Target, a DUF1579 domain-containing protein from an Alphaproteobacteria bacterium: MISRAITVSFFTALISGSALAQTPPALPEAAPGRVFCEQTVSYHLADPAIIPEPYRRFLGAWSDAAWDANTCAALIVDDVHPDGAASIVYVYGPMGPNSRVHGGVLHGTGIIRYNELRFQNSDGTQFTFRPAIADLVGHMTTPSGQTYEADFKKTF

Starting nanobody (VHH), numbered sequentially along the chain: EVQLVESGGGLVQPGGSLTLSCAASGFTISTHRMAWYRQAPGKKRELVAGIFINGYTEYMDSVKGRFTISRDNAKNSVYLQMNSLRAEDTAVYYCATYRVGFGLYNPDSDPDLWGQGTLVTVSS

Backbone model:
Amino acid sequence: MISRAITVSFFTALISGSALAQTPPALPEAAPGRVFCEQTVSYHLADPAIIPEPYRRFLGAWSDAAWDANTCAALIVDDVHPDGAASIVYVYGPMGPNSRVHGGVLHGTGIIRYNELRFQNSDGTQFTFRPAIADLVGHMTTPSGQTYEADFKKTF
Amino acid sequence: EVQLVESGGGLVQPGGSLTLSCAASGFTISTHRMAWYRQAPGKKRELVAGIFINGYTEYMDSVKGRFTISRDNAKNSVYLQMNSLRAEDTAVYYCATYRVGFGLYNPDSDPDLWGQGTLVTVSS
């Protein structure tokens, strides 16, 4: 066996010592699922205390948003590194009974710069999110240049 | 120039073990989902394992429990520990990612940054 164990793993040992209590790192396993936009979503929410101050306002689940009459959206920002790289889960689904949107749950990495979180989809769709009072204001721009705006409410 | 360089391939008997390494240069893997793919002769290239920036991992079903992907951001490297190797694991193994690290992962979208590959042969 490789004597140098690979250290990047979802295995988090709960270490319970009588002389030193070790709190495990942020849970690598998904939290119990929640439903956003008709999708069951699992996420790995980091402890807010370890998130650098300028990024902490982005951490959490943001929902109750729709890009248009057919497309429900939600965003989970479950971790942010000191360089501004954010671990995200983007959720979308049908809005209303006549929507033909097939929903999805996509993991990804965003970047926070100048109080704005941004990321892209592989099809070239661009996303930006900026804090506005208690919400995030999201913009989605398709490759054809069509733009959408939505208010994302903090769920937790 | 951005590069991914795999190493550690070779000939191994069934039931044996092998560790593949992937060294990245020209960019920092800490902001990237990193993955291993493989391609057997005459077959489509297939995802073997992936690792996200928060440490979450995904595996193809046939390698779960036998293969472990890991990352060492300080060494700018990704690893694939392969145990209990089988003849069907014979393939060229590639380290891969997207040049733009900031984005949604779509399993139907192919990476655009690839290493040269390292051959793994499992044969008695």
């Amino acid at each position: 066996m490789i004597s140098r164990a690979i250290t990047v793993s979802f295995f988090t040992a709960l270490i319970s010592g009588s002389a030193l209590a070790q709190t495990p790192p942020a849970l690598p396993e998904a939290a119990p699922g929640r439903v956003f936009c008709e999708q069951t979503v699992s996420y790995h929410l980091a402890d807010p205390a370890i998130i650098p101050e300028p990024y902490r306002r982005f951490l959490g689940a943001w929902s109750d948003a729709a890009w248009d009459a057919n497309t429900c959206a939600a965003l989970i920002v479950d971790d942010v590194h000191p360089d501004g790289a954010a671990s995200i889960v983007y959720v979308y689904g049908p809005m209303g009974p006549n929507s033909r949107v097939h929903g999805g749950v996509l993991h990804g990495t965003g970047i926070i710069r100048y109080n704005e979180l941004r990321f892209q989809n592989s099809d070239g769709t661009q996303f930006t999110f900026r804090p506005a009072i208690a919400d995030l204001v999201g913009h989605m721009t398709t490759p054809s240049g069509q733009t959408y705006e939505a208010d994302f409410k903090k769920t937790f | 120039e951005v590069q991914l360089v795999e190493s550690g391939g070779g000939l191994v008997q069934p039931g044996g073990s092998l560790t593949l390494s992937c060294a990245a240069s020209g960019f920092t893997i800490s902001t990237h989902r990193m993955a291993w793919y493989r391609q057997a002769p005459g077959k489509k290239r297939e995802l073997v394992a992936g690792i996200f920036i928060n440490g979450y991992t995904e595996y193809m079903d046939s390698v779960k429990g036998r293969f472990t992907i890991s990352r060492d951001n300080a060494k700018n490297s990704v690893y694939l520990q392969m145990n209990s190797l089988r003849a069907e694991d014979t393939a060229v193994y590639y380290c891969a990612t997207y040049r733009v690290g900031f984005g949604l992962y779509n399993p139907d979208s192919d990476p655009d940054l690839w290493g040269q590959g390292t051959l793994v042969t499992v044969s008695s």

All structures and changes in binding described here were computed, not measured.

## Trial 1: V100A

With V100A, the modelled complex seemed more loosely bound, and the starting design remained the parent sequence. Val100 in the binder's CDR3 had only grazed target Gln120, and alanine made no lasting contact. The binder shifted, bringing its Phe102 against target Phe119, so valine may have helped to position the loop.

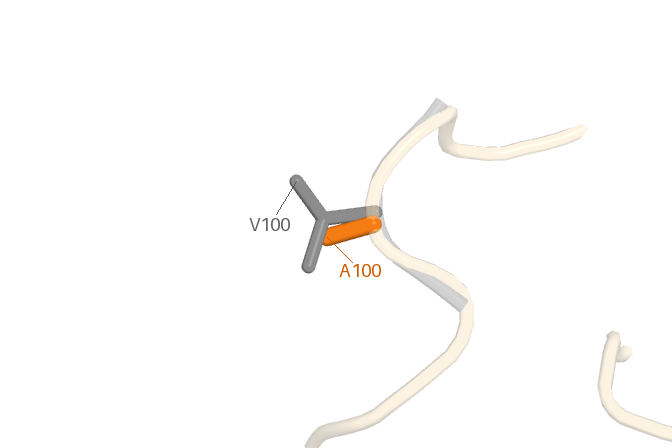
V100A with the old binder laid onto the new pose, the old side chain gray and the new one orange; target residues, blue in other close-ups, are too distant to be drawn. In every panel, a dashed line is a polar contact in that particular model; the text goes by what most predictions agree on, which may be fewer bonds.

## Trial 2: G55E/G101S/Y105S

G55E/G101S/Y105S was a large loss for predicted binding. In the parent sequence, Gly55 had no stable target contact, Gly101 brushed target Thr109, and Tyr105 formed a backbone hydrogen bond with target His107. The variant could not be placed reliably on the target, and the damage could not be assigned to any one substitution.

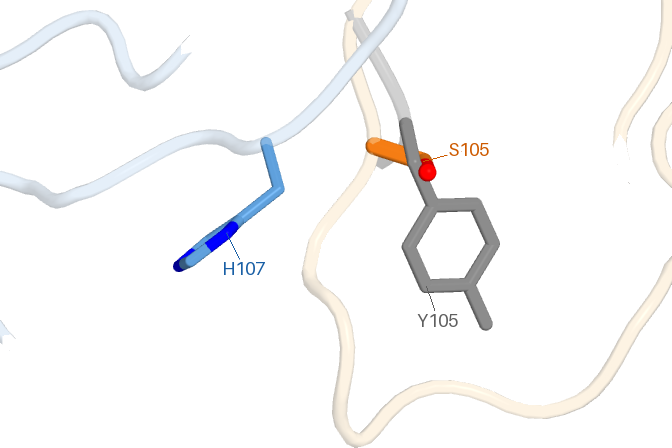
Y105S beside target His107.

## Trial 3: G103F

For the G103F variant, the predicted strength of binding grew, and it became the parent sequence. Binder Gly103 had offered only a backbone hydrogen bond to target Thr109. Phenylalanine kept that bond and rested against target Gln120, Asn121 and Ser122, while binder Leu104 gained contact with target Ile88. A side chain here probably helped by covering surface that glycine had left bare.

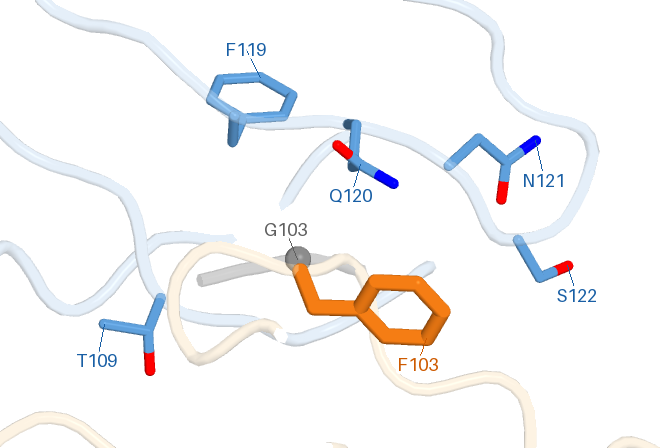
G103F with target Thr109, Gln120, Asn121 and Ser122.

## Trial 4: Y56T/F102V/F103K

Y56T/F102V/F103K greatly improved predicted target engagement relative to the parent sequence, and all three substitutions were carried forward. In CDR2, Tyr56 had lain against target Val8, Phe10 and His44, whereas threonine only skimmed His44. In CDR3, Val102 kept the contacts of Phe102 with target Gly110 and Ile111 and added Phe119, but gave up Thr109 and a backbone hydrogen bond to Gln120.

Binder Lys103 retained the backbone bond to target Thr109 and the packing against Gln120, lost Asn121, and hydrogen-bonded to Ser122. As the pose shifted, binder Tyr105 gained contact with target Gly108 and a hydrogen bond to Thr109, while binder Leu104 left target Ile88. Lysine may have suited its polar neighbours better than phenylalanine, but the substitutions were not tested separately.

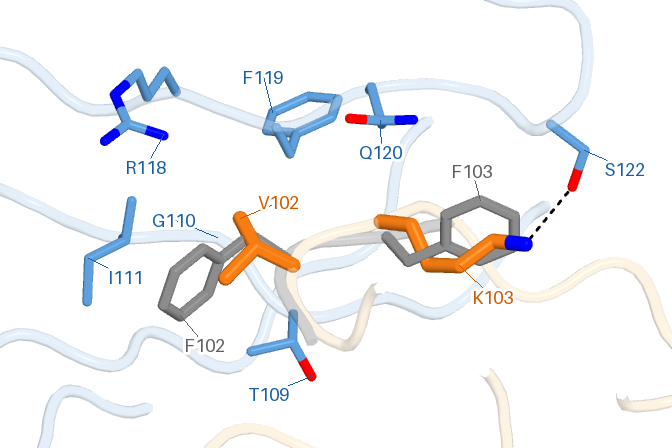
F103K and F102V with target Thr109, Gly110, Ile111, Phe119, Gln120 and Ser122.

## Trial 5: N54A

The computed effect of N54A on binding, judged against the parent sequence, was a large reduction. Binder Asn54 had sat against target Asp79 and Ser87, hydrogen-bonding to the latter. The alanine variant had no dependable pose, which suggested that this polar patch needed a partner that a methyl group could not supply.

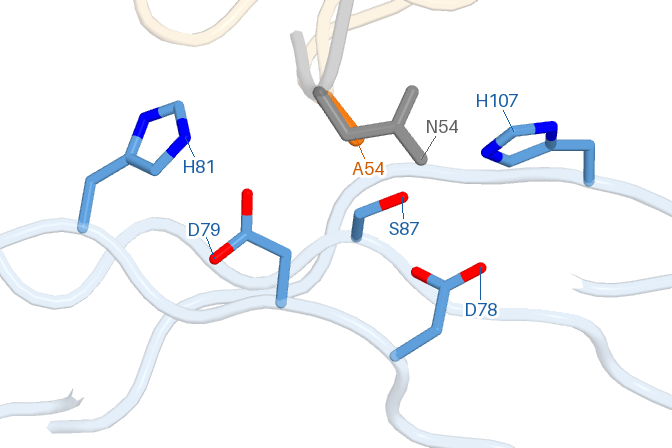
N54A laid onto the parent pose, with target Asp79, His81 and Ser87.

## Trial 6: F52Y/V102I/L104I

Introducing F52Y/V102I/L104I sharply lowered the binder's predicted affinity. Binder Phe52 had contacted target His107, and binder Val102 had covered target Gly110, Ile111 and Phe119. Binder Leu104 had nestled among target Tyr90, Leu106, Phe119 and Asn121. Although each substitution was conservative, together they left the binding mode uncertain, perhaps because these sites depended on exact shape.

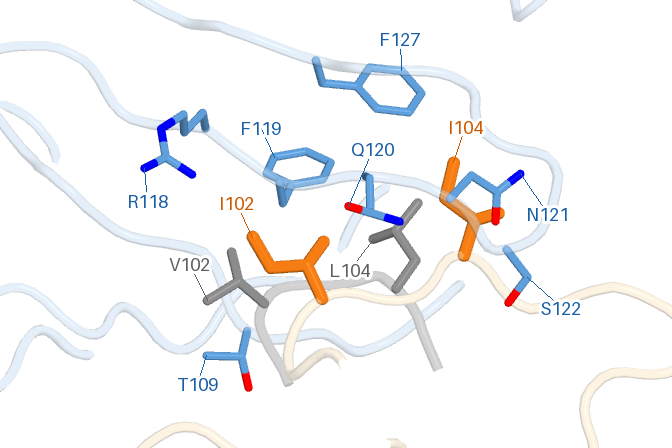
L104I and V102I laid onto the parent pose, with target Thr109, Phe119, Asn121 and Phe127.

## Trial 7: I53V/L104Y/S109N

With I53V/L104Y/S109N, the modelled complex seemed far more loosely bound. Binder Ile53 had spanned target His81, Ala85, Ala86, Ser87 and Thr109, while binder Ser109 had only just reached target Ser122. No convincing pose emerged. Valine may have underfilled the Ile53 site, or tyrosine may have crowded the largely hydrophobic Leu104 pocket.

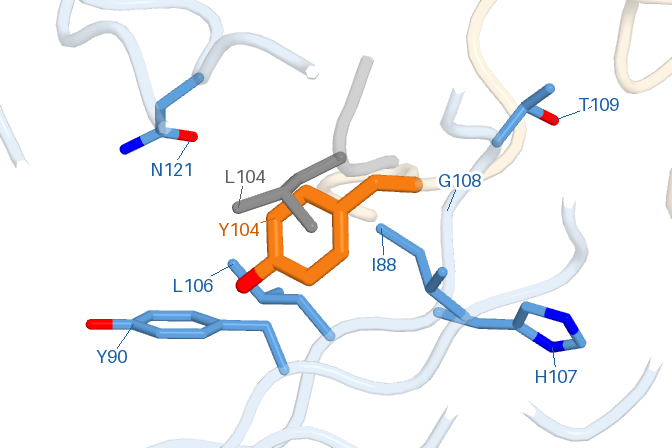
L104Y laid onto the parent pose, with target Ile88, Tyr90, Leu106 and Asn121.

## Trial 8: K103Q

K103Q amounted to a gain for predicted binding and entered the parent sequence. Like lysine, binder Gln103 bonded through its backbone to target Thr109 and leaned on Gln120, but the hydrogen bond to target Ser122 disappeared. In CDR1, Thr31 gained a backbone hydrogen bond to target Thr109. The lysine bond thus appeared dispensable, and a neutral amide may have been less costly to shield from water than a charge.

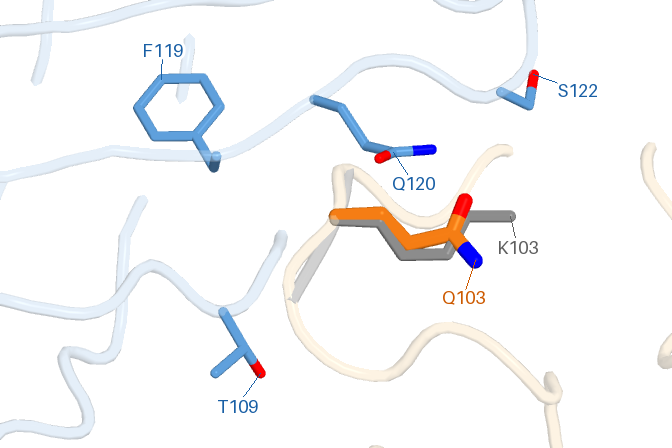
K103Q with target Thr109, Phe119, Gln120 and Ser122.

## Trial 9: T56Y/Y105W/N106D

For the T56Y/Y105W/N106D variant, the expected strength of binding shrank. Binder residue 56 exchanged target His44 for His107. Binder Trp105 kept the backbone bond to target His107 but lost tyrosine's contact with Gly108. Binder Asp106 hydrogen-bonded to target Ser122, where asparagine had only brushed target Leu106. That new bond apparently did not offset the other changes.

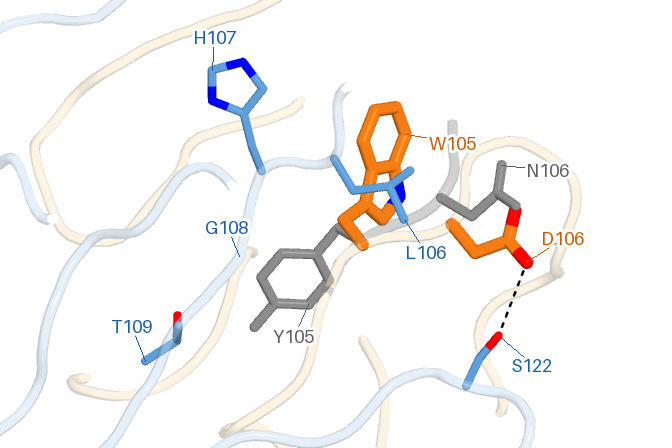
Y105W and N106D with target Leu106, His107, Gly108 and Ser122.

## Trial 10: F52L/I53Y/N106W

F52L/I53Y/N106W left predicted target engagement far below that of the parent sequence, with no trustworthy pose. The binder lost the Phe52 ring that had met target His107, and took on bulky aromatics at the closely surrounded Ile53 and the peripheral Asn106. Crowding around target Ala86 and Ser87 was one possible cause.

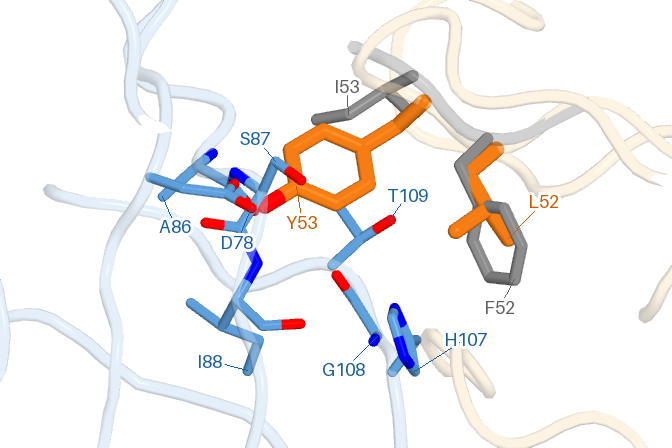
I53Y and F52L laid onto the parent pose, with target Ala86, Ser87, His107 and Thr109.

## Trial 11: S30G/T56I/L104V

Judged against the parent sequence, S30G/T56I/L104V brought a large reduction in computed binding. The pose moved, and binder Gly30 merely grazed target Ala85, whereas serine had hydrogen-bonded to Asp83. Binder Ile56 stayed on target His44. Binder Val104 kept leucine's backbone bond to target Gln120 and most of its neighbours, but traded Tyr90 for Ile88 and His107. Either the missing serine bond or a poorer pocket fit could have contributed.

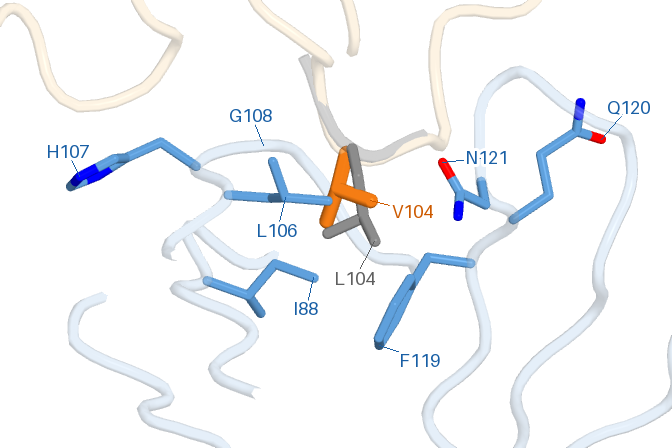
L104V with target Ile88, Leu106, His107, Phe119, Gln120 and Asn121.

## Trial 12: T31K/I53E/G101T

Introducing T31K/I53E/G101T lowered predicted affinity severely and left the binder's placement unresolved. Binder Thr31, Ile53 and Gly101 had all met target Thr109, through a backbone hydrogen bond, packing and a light touch respectively. Burying glutamate in place of isoleucine was plausibly costly, although the other substitutions also added bulk nearby.

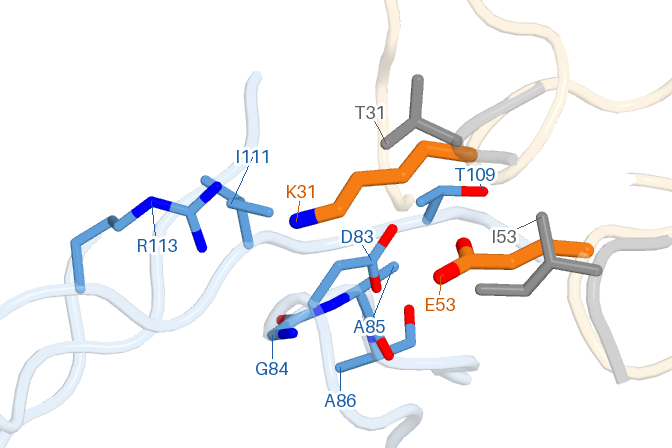
I53E and T31K laid onto the parent pose, with target Asp83, Ala85, Ala86 and Thr109.

## Trial 13: L104W

With L104W, the complex was predicted to be much more loosely bound. Binder Leu104 had fitted among target Tyr90, Leu106, Phe119 and Asn121 while its backbone bonded to Gln120. Tryptophan alone was enough to leave no credible pose, probably because the indole was too large for this pocket.

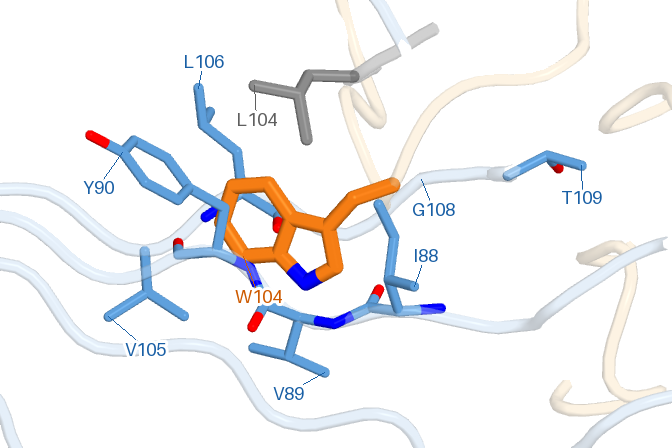
L104W laid onto the parent pose, with target Ile88, Tyr90 and Leu106.

## Trial 14: G101S

G101S was a heavy loss for predicted binding, and no reliable complex was obtained. The faint contact between binder Gly101 and target Thr109 did not explain so large an effect. Glycine may have allowed a CDR3 backbone conformation that serine could not easily adopt, which could also have contributed in trial 2.

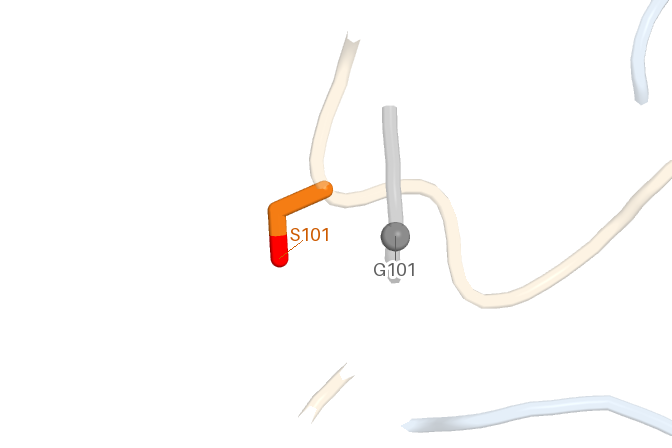
G101S laid onto the parent pose, with no target residue close enough to be drawn.

## Trial 15: S30D/T31N/L104Q

For the S30D/T31N/L104Q variant, the modelled strength of binding fell steeply, and the pose was uncertain. Binder Ser30 and Thr31 had hydrogen-bonded to target Asp83 and Thr109 respectively. The new aspartate may have repelled target Asp83, while glutamine would have put a polar amide into the mostly nonpolar pocket of binder Leu104.

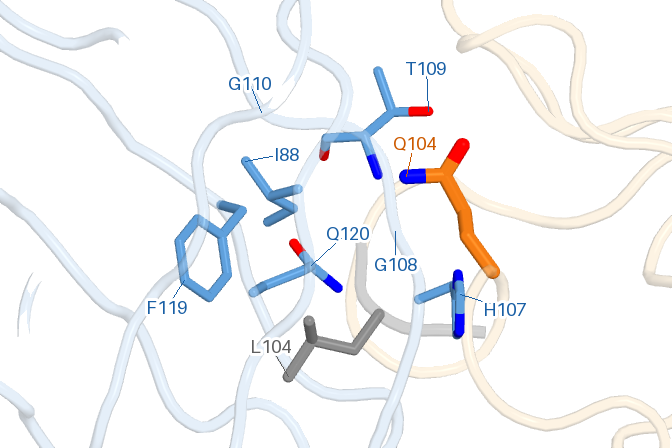
L104Q laid onto the parent pose, with target Ile88, His107, Phe119 and Gln120.

## Trial 16: L104F

L104F strongly reduced predicted target engagement relative to the parent sequence. Binder Phe104 preserved leucine's contacts, including the backbone bond to target Gln120, and also reached target Ile88 and Phe127. However, binder Thr31 lost its backbone bond to target Thr109. The ring may have strained the fit even as it touched more of the pocket.

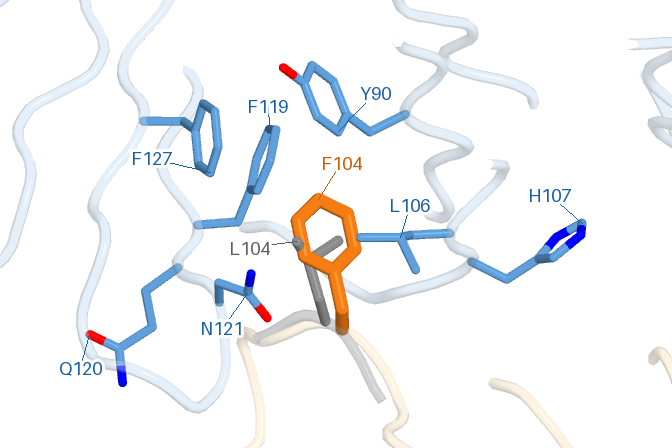
L104F with the old binder laid onto the new pose, showing target Tyr90, Leu106, Phe119 and Phe127.

## Trial 17: I53F/N54K/Y105L

The predicted effect of I53F/N54K/Y105L, compared with the parent sequence, was a large drop in binding, with no well-defined pose. The substitutions enlarged binder Ile53, replaced the Asn54 amide that had bonded to target Ser87, and removed the binder's Tyr105 ring beside target Gly108. Losing asparagine was a plausible cause given trial 5, though it was not isolated here.

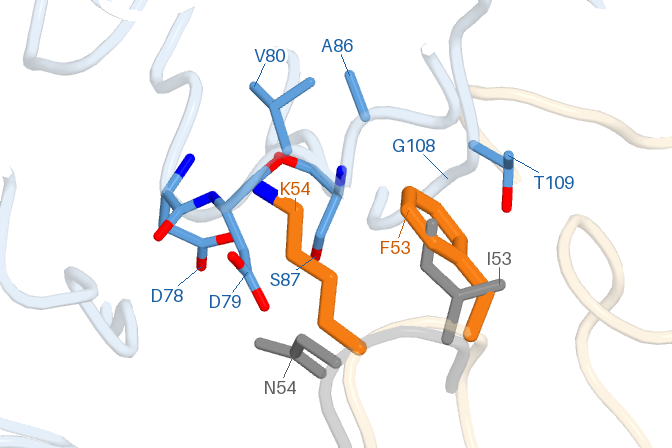
I53F and N54K laid onto the parent pose, with target Asp79, Ala86, Ser87 and Thr109.

## Trial 18: F52I

Introducing F52I into the binder lowered its expected affinity for the target. Binder Phe52 had rested against target His107, whereas isoleucine made only glancing contact with target His107 and Ser87. A flat aromatic ring probably matched the histidine better than a branched aliphatic side chain.

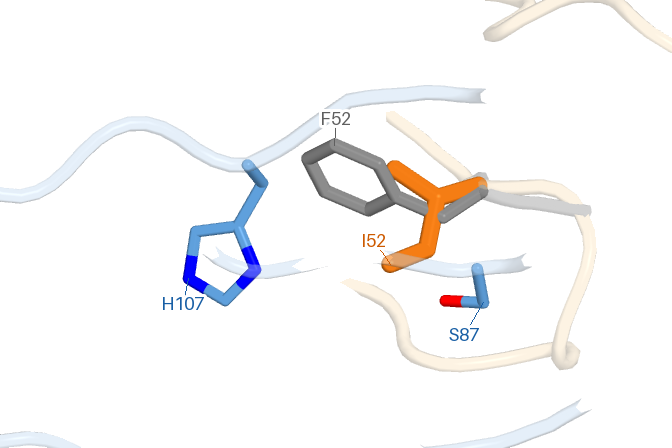
F52I with target Ser87 and His107.

## Final design and target preferences

The best design came from trial 8, carried Y56T/F102V/G103Q relative to the start, and was predicted to bind far better, with a confidently modelled interface.

Final sequence: EVQLVESGGGLVQPGGSLTLSCAASGFTISTHRMAWYRQAPGKKRELVAGIFINGTTEYMDSVKGRFTISRDNAKNSVYLQMNSLRAEDTAVYYCATYRVGVQLYNPDSDPDLWGQGTLVTVSS

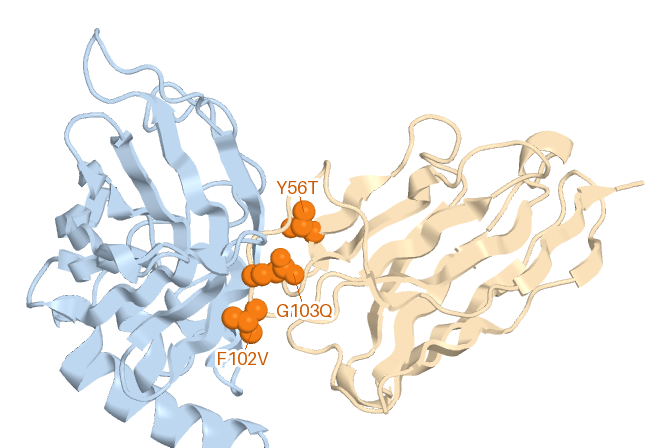
The whole final complex, with the target pale blue, the binder pale orange and side chains that differ from the start as orange spheres.

The predictions favored a CDR3 whose backbone at residues 103, 104 and 105 hydrogen-bonded to target strand residues Thr109, Gln120 and His107 respectively. Within that loop, they favored leucine at 104 for the pocket of target Tyr90, Leu106, Phe119 and Asn121, neutral glutamine over lysine at 103, glycine at 101 and valine at 100. Binder Val102, against target Ile111 and Phe119, and binder Thr56, against target His44, belonged to the best design but were never tested alone.

In CDR2, the preferred pattern was aromatic Phe52 against target His107, hydrophobic Ile53 between target His81, Ala85 and Thr109, and hydrogen-bonding Asn54 at target Ser87. In CDR1, the small polar Ser30 and Thr31 bonded to target Asp83 and Thr109. The evidence for binder Ile53 and CDR1 came only from combined substitutions.

The predictions disfavored replacing binder Gly101 or Asn54, removing the ring at 52, and putting an aromatic at 104. Every variant without binder Leu104 was predicted to bind far more weakly, even when the replacement touched more of the target.